# Reading a minibinder interface, one mutation at a time

The target is ADP-ribose 1''-phosphate phosphatase from Basidiomycota.

Target sequence: MADDHTSDQTDSTPVASEVQQHAVGGGAPDTTESLEPTKRASLSEKIEVWQGDITTLDVDVIVNAANNRLLGGAGVDGAIHRAAGPELKKECKTLGGCETGNAKITKGYNLPASHVIHAVGPIYDSDEVERVAKLLQSCYGVSLRLAVEAGLKSIAFPSISTGIYGYPIEDATPIALKTTREFLESEKGAHLDKVIFCVFSDEDKRVYEMLTPEYFPKHIEPVDTSHEAQKGEVVQESSPEATPDVTQQTAPSES

Starting minibinder sequence: QISPERIAFLFELLEVFFEKQEQKQERKGPNGKFDKEEALEELEEFLKKYVEDEEEIEFVMNYVQ

Modelled complex:
Amino acid sequence: MADDHTSDQTDSTPVASEVQQHAVGGGAPDTTESLEPTKRASLSEKIEVWQGDITTLDVDVIVNAANNRLLGGAGVDGAIHRAAGPELKKECKTLGGCETGNAKITKGYNLPASHVIHAVGPIYDSDEVERVAKLLQSCYGVSLRLAVEAGLKSIAFPSISTGIYGYPIEDATPIALKTTREFLESEKGAHLDKVIFCVFSDEDKRVYEMLTPEYFPKHIEPVDTSHEAQKGEVVQESSPEATPDVTQQTAPSES
Amino acid sequence: QISPERIAFLFELLEVFFEKQEQKQERKGPNGKFDKEEALEELEEFLKKYVEDEEEIEFVMNYVQ
């Protein structure tokens, strides 16, 4: 038992171990990387609001605003099935439908996109606002997760549920943006390079463009630059969802 | 002469309406009575929100009756 007599007492003072002995800590390779600017893309550089036909986008995956049967429908669903060709419906038949708030992935067939994620949004119910909000949030969250799990790096969303499902655009858009922001901040989200919000109408475009900066501000935060004159630059905290989280139910969407 | 694309849209719109009606019935509980005449009036008002062509509205209203 004399080994503890080493007066070292290091076993009794673990805090004094490597930390104080490595005050400079210069031996760690990560120290060098910490001193150089980390190439952190601003999340806003990953986001695009784009008005047009989602079936023309050359991204890895487009999201379909599907119904529970997954066998096609009107609107963007019909356009996706027409552009993909009949093999899409054949694959969708093997899926056995999809519950509201969930999504399933297929090949893209004749689309420029290699895959389609079929998300089933809620029909809006003004007496159940919290329930439909959670279901809509789930559509975005599940779709983003499926894309990353399939190794895909770019995704385009329609405005889910804001057509004939009646979700007001001003209420749906914050859900889409906040869910996407939170996913991109997560470890899984680091694998996504691009998220496009594909809007159809001028009104939807206006709402998305108005709200996007609140969730994706254009601040680039250089870390450990060689320029010591970087002090005094405004540092934004990631709390935009706290300030203008407006749940106003004023504008029904148009399909 | 309604195109097949418009017919598909109208039937999807009708399915959305029926789902809203079922949600309404669930809130009434097991003793709530279905009022067909009131539902038909509500359907026509719902269709006018998304359909401007009165012939298309009449097509749906005739189909459900």

All structures and binding effects here were computed, and only experiments could confirm them.

## 1. E5R

The first candidate put arginine in place of E5, a residue of binder helix 1 with no stable contact to the target. With E5R, predicted binding came out about equal to that of the reference, meaning the best design so far, here the starting sequence.

R5 lay against the target's R82, and the binder's E12 gained a contact with target A74. Pairing two positive side chains may have cancelled any benefit from the added contact. The mutation was not kept.

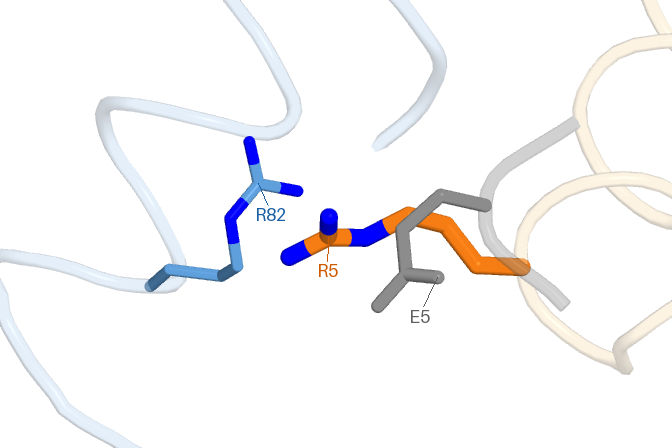
E5R and target R82, with the old side chain in gray, the new one in orange and the target's residues in blue. In every panel, a dashed line is a polar contact in that particular model; the text counts only contacts that most of the models share.

## 2. L13A

The binder's L13, in helix 1, rested against the target's I164. For the L13A variant, binding was expected to be weaker than the reference's.

A13 only grazed I164. Elsewhere, binder E12 gained contact with target A74, while binder R27 no longer packed against target D127. Alanine's methyl group was probably too short to cover the hydrophobic isoleucine as leucine had, and L13 stayed.

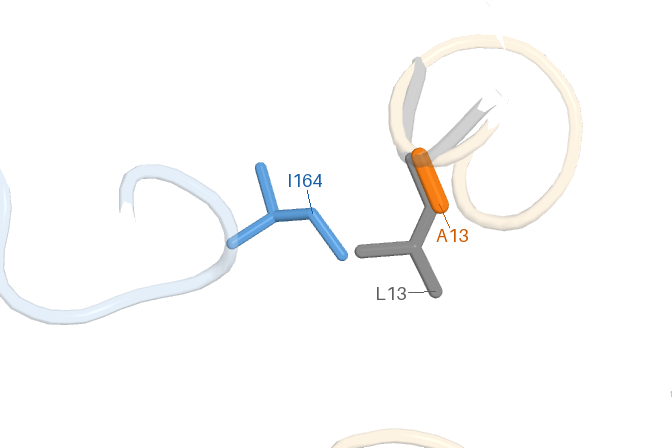
L13A and target I164, with the old binder superimposed on the new pose.

## 3. R27Y

R27, in binder helix 1, formed salt bridges with the target's D125 and D127 and also leaned on D127. Introducing R27Y gave a decline in predicted binding.

Y27 instead lay against target E128 and hydrogen-bonded to it. A neutral hydroxyl was likely a poor substitute for a positive charge beside this acidic loop. Arginine was retained.

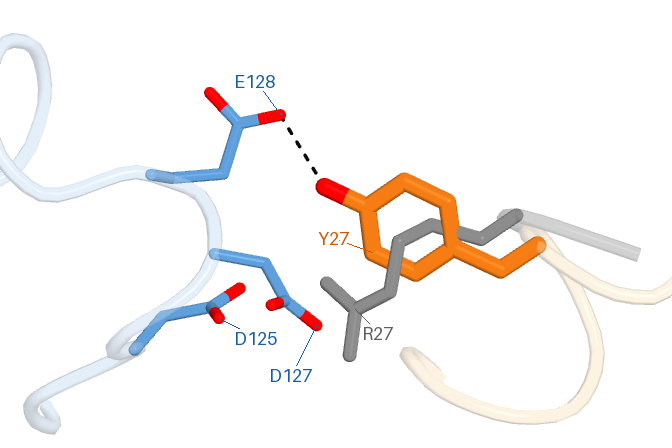
R27Y beside target D125, D127 and E128.

## 4. Y50S

Y50 reached from binder helix 2 to contact the target's I164. The Y50S variant, set against the reference, was predicted to be a much weaker binder.

The complex could not be modelled with confidence, so no new contacts could be read from it. Plausibly, the aromatic ring helped enclose I164 or supported the binder's own fold, and small, polar serine could do neither. Y50 remained.

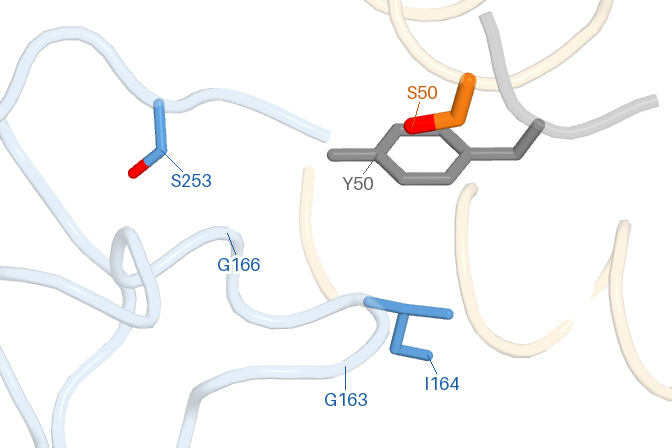
Y50S with target G163, I164, G166 and S253.

## 5. A8T

A8, in binder helix 1, had no lasting contact with the target. The sequence containing A8T was predicted to bind more tightly than the reference.

T8 nestled against the target's G73 and A74. These small residues leave the loop backbone accessible, and threonine's extra bulk probably bridged a gap that alanine had left open. The design improved even though binder E12 now sat near the like-charged target D77. A8T became the reference.

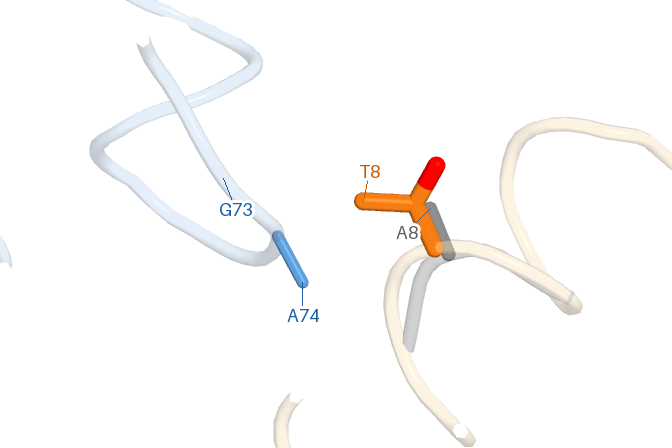
A8T next to target G73 and A74.

## 6. E15D

The binder's E15, in helix 1, made a salt bridge with the target's R69. With E15D, computed binding came out about equal to the reference's.

Aspartate kept the charge but, being one methylene shorter, held no stable contact with the target. The salt bridge therefore seemed to contribute little, as is common for ion pairs that compete with water. E15 was left in place.

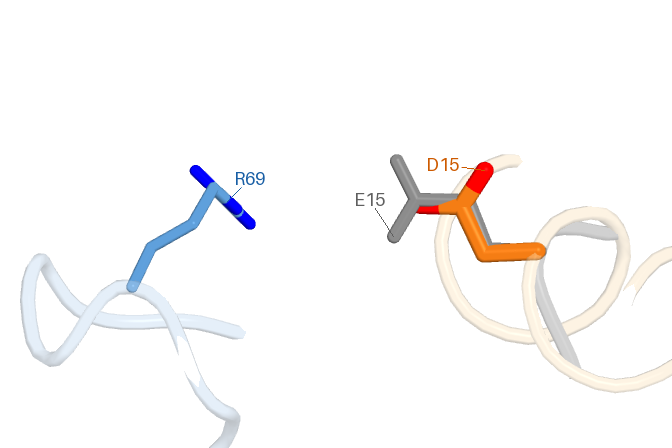
E15D and target R69.

## 7. K49A

K49, in binder helix 2, did not consistently touch the target. For the K49A variant, binding was expected to be weaker than the reference's.

A49 made no stable contact either, so the contacts did not explain the decline. An indirect effect through the binder's charge or structure was possible. Lysine stayed.

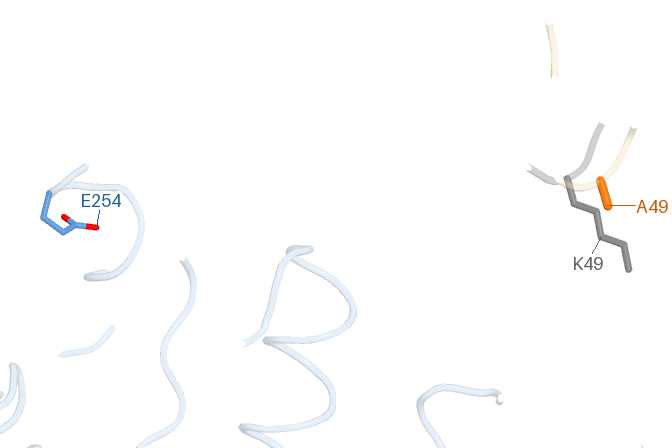
K49A with target E254.

## 8. K20E

K20, in binder helix 1, lay along the target's I123 and hydrogen-bonded to the backbone of target Y124. Introducing K20E produced a large decline in predicted binding.

No reliable placement of the binder emerged. Lysine offers a hydrocarbon stem for packing and an amine that can donate to a backbone carbonyl. Glutamate is shorter, cannot donate that bond and would bring negative charge toward an acidic loop, any of which could have contributed. The mutation was dropped.

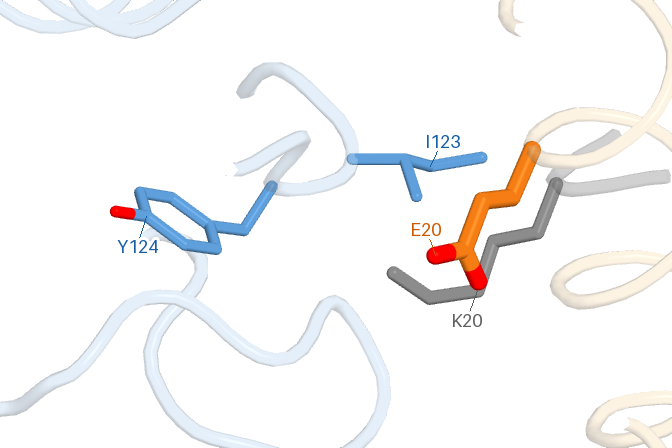
K20E beside target I123 and Y124.

## 9. E12Q

In the reference, E12 of binder helix 1 hydrogen-bonded to the target's N67 and the backbone of A74, touched G73, and sat near the like-charged D77. The E12Q variant was predicted to be a weaker binder than the reference.

Q12 kept the bond to A74 and rested against I164, but lost N67 and G73, while binder T8 lost contact with A74. Removing the charge near D77 might have seemed helpful, yet the site apparently preferred a carboxylate, perhaps as a stronger hydrogen-bond acceptor. E12 was retained.

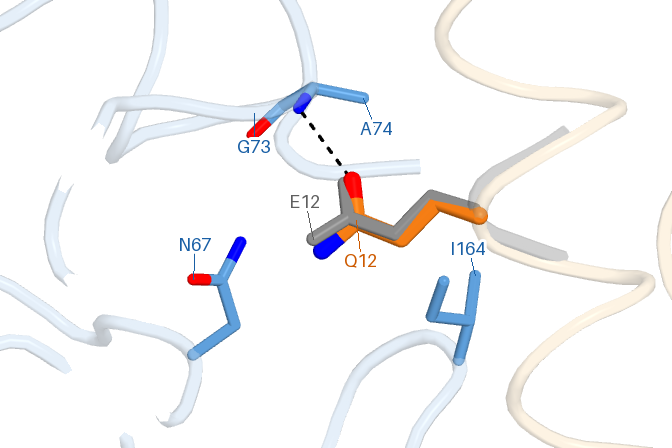
E12Q among target N67, G73, A74 and I164.

## 10. R27Y with T8 present

This candidate repeated R27Y on the reference carrying A8T, where binder R27 still formed salt bridges with target D125 and D127 and lay against D127. The sequence containing R27Y was predicted to bind more loosely.

This time Y27 simply touched D127. The tyrosine found different partners in the two backgrounds, but both lost the salt bridges, which pointed to the missing charge as the likely cause. R27 stayed.

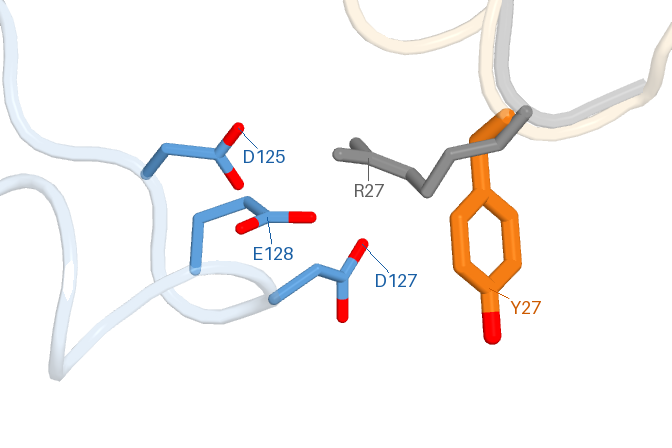
R27Y in the A8T background, with target D125, D127 and E128.

## 11. E12R

Here arginine replaced binder E12, which was hydrogen-bonded to target N67 and the A74 backbone, in contact with G73 and close to D77. With E12R, predicted binding came out far weaker than for the reference.

R12 touched A74 and hydrogen-bonded to target Y165, but approached the positive target R69. The binder's T8 also lost contact with G73, and its Q23 with D125. Together with E12Q, this suggested that the site wanted an acid: removing the charge hurt, and reversing it with a bulkier residue hurt more. The reference was unchanged.

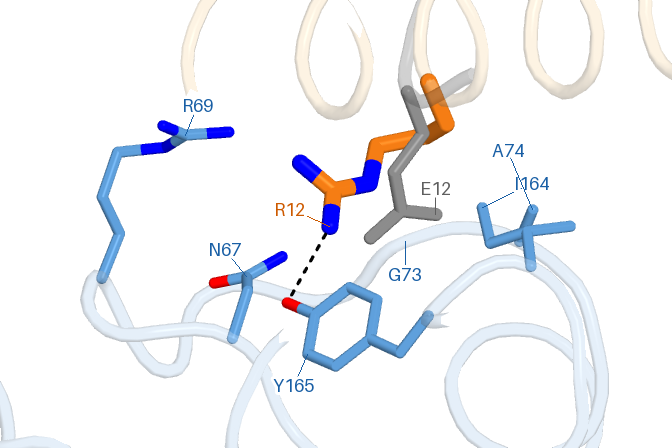
E12R with target N67, R69, G73, A74, I164 and Y165.

## 12. E19V

E19, in binder helix 1, sat against the target's I123. For the E19V variant, binding was expected to be stronger than the reference's.

V19 touched the same residue, so the gain probably came from the character of the contact. Valine offered isoleucine a nonpolar partner without the cost of stripping water from a carboxylate, and it also removed a negative charge near the acidic loop. The reference became A8T/E19V.

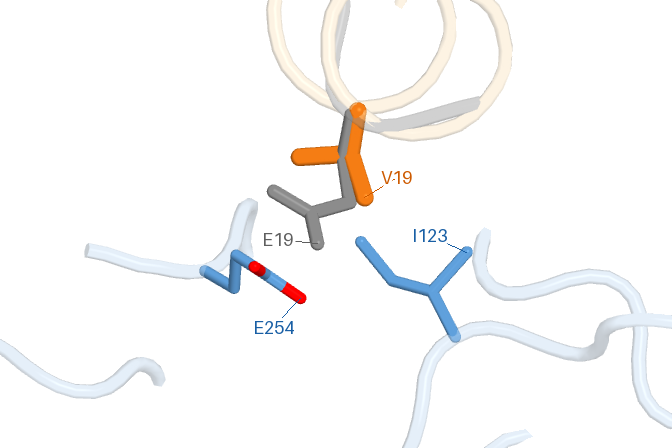
E19V with target I123 and E254.

## 13. Q23R

The binder's Q23, in helix 1, rested against the target's D125. Introducing Q23R gave an improvement in predicted binding.

R23 formed a salt bridge with D125, hydrogen-bonded to the backbones of target I123 and Y124, and lay against I123 and D125. Arginine's reach and donor-rich, positive tip appeared to suit this loop well enough to outweigh the nearby target R131. Q23R was carried forward, making A8T/E19V/Q23R the reference.

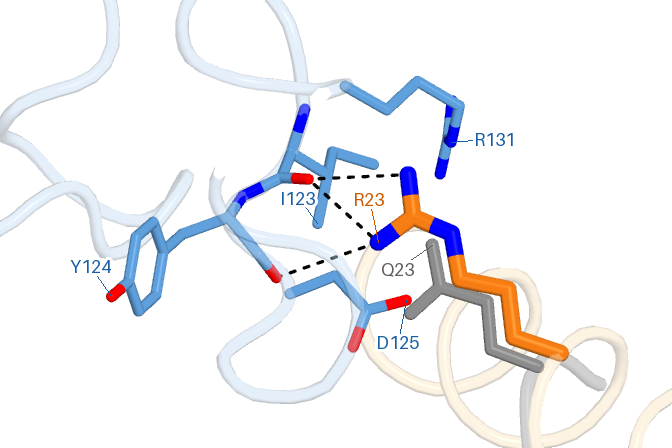
Q23R with target I123, Y124, D125 and R131.

## 14. R27L

Binder R27 now made salt bridges with the target's D125, D127 and E128, while still leaning on D127. The R27L variant, set against the reference, was predicted to be a weaker binder.

L27 had no stable target contact. Binder R23 picked up a salt bridge to E128 but lost its hold on I123, and binder T8 lost A74. As with tyrosine, a neutral residue seemed unable to replace the charge, even with R23 close by. R27 was kept.

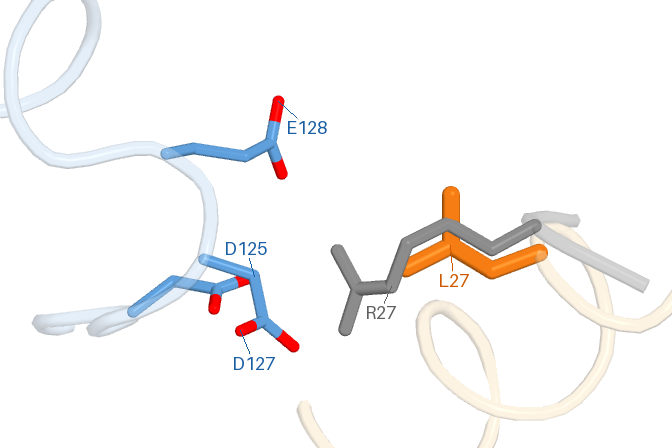
R27L beside target D125, D127 and E128.

## 15. F11Y

F11, in binder helix 1, made no persistent contact with the target. The sequence containing F11Y was predicted to bind about as tightly as the reference.

Y11 also stayed clear of the target, so its added hydroxyl presumably had no partner there. The mutation was not adopted.

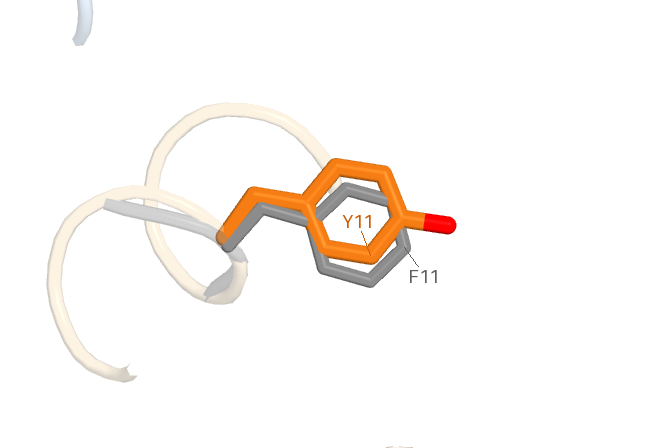
F11Y with the old binder superimposed on the new pose, and no target residue near enough to draw.

## 16. F18L

F18, also in binder helix 1, had no stable target contact. With F18L, computed binding came out about equal to the reference's.

L18 remained out of contact too, and exchanging one hydrophobic residue for another there appeared to be tolerated. The reference kept F18.

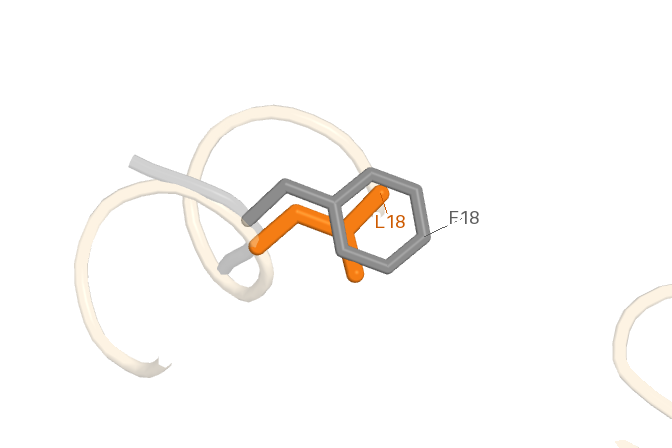
F18L, with no target residue near enough to draw.

## What the predictions favored

The best design overall was A8T/E19V/Q23R. It was predicted to bind far more strongly than the starting sequence, and its interface was modelled with confidence.

Final minibinder sequence: QISPERITFLFELLEVFFVKQERKQERKGPNGKFDKEEALEELEEFLKKYVEDEEEIEFVMNYVQ

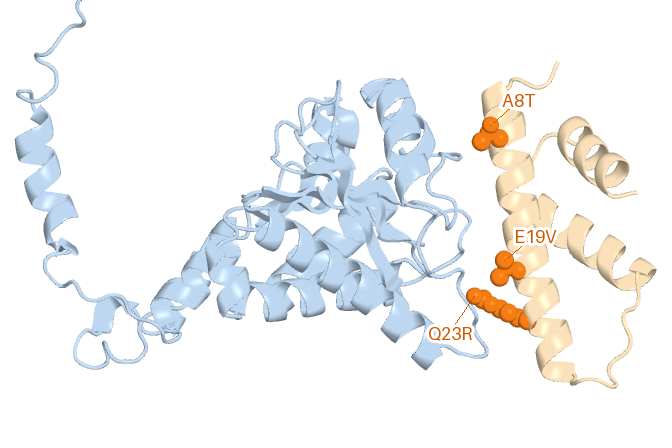
The final complex, with the target in pale blue, the binder in pale orange and the side chains changed from the start as orange spheres.

The predictions favored hydrophobic cover for the target's I164, supplied by binder F9, L13, V16 and Y50, and for I123, met by V16, V19 and the stems of K20 and R23. Shrinking L13 or especially Y50 was unfavorable, whereas valine did better than glutamate at position 19. F9 and V16 were never varied, so their importance rested on contacts alone.

At the target's G73 and A74, the predictions favored threonine at binder position 8 and glutamate at 12, the latter bonded to the A74 backbone. At the loop from I123 to E128, they favored long, positive side chains at binder positions 20, 23 and 27, able to engage the backbone or the acidic residues.

The changes to avoid were a charge reversal at binder position 12 or 20, a neutral residue at 12 or 27, and, for unexplained reasons, alanine at 49. Positions 5, 11, 15 and 18 tolerated the substitutions tried, with no predicted gain in binding.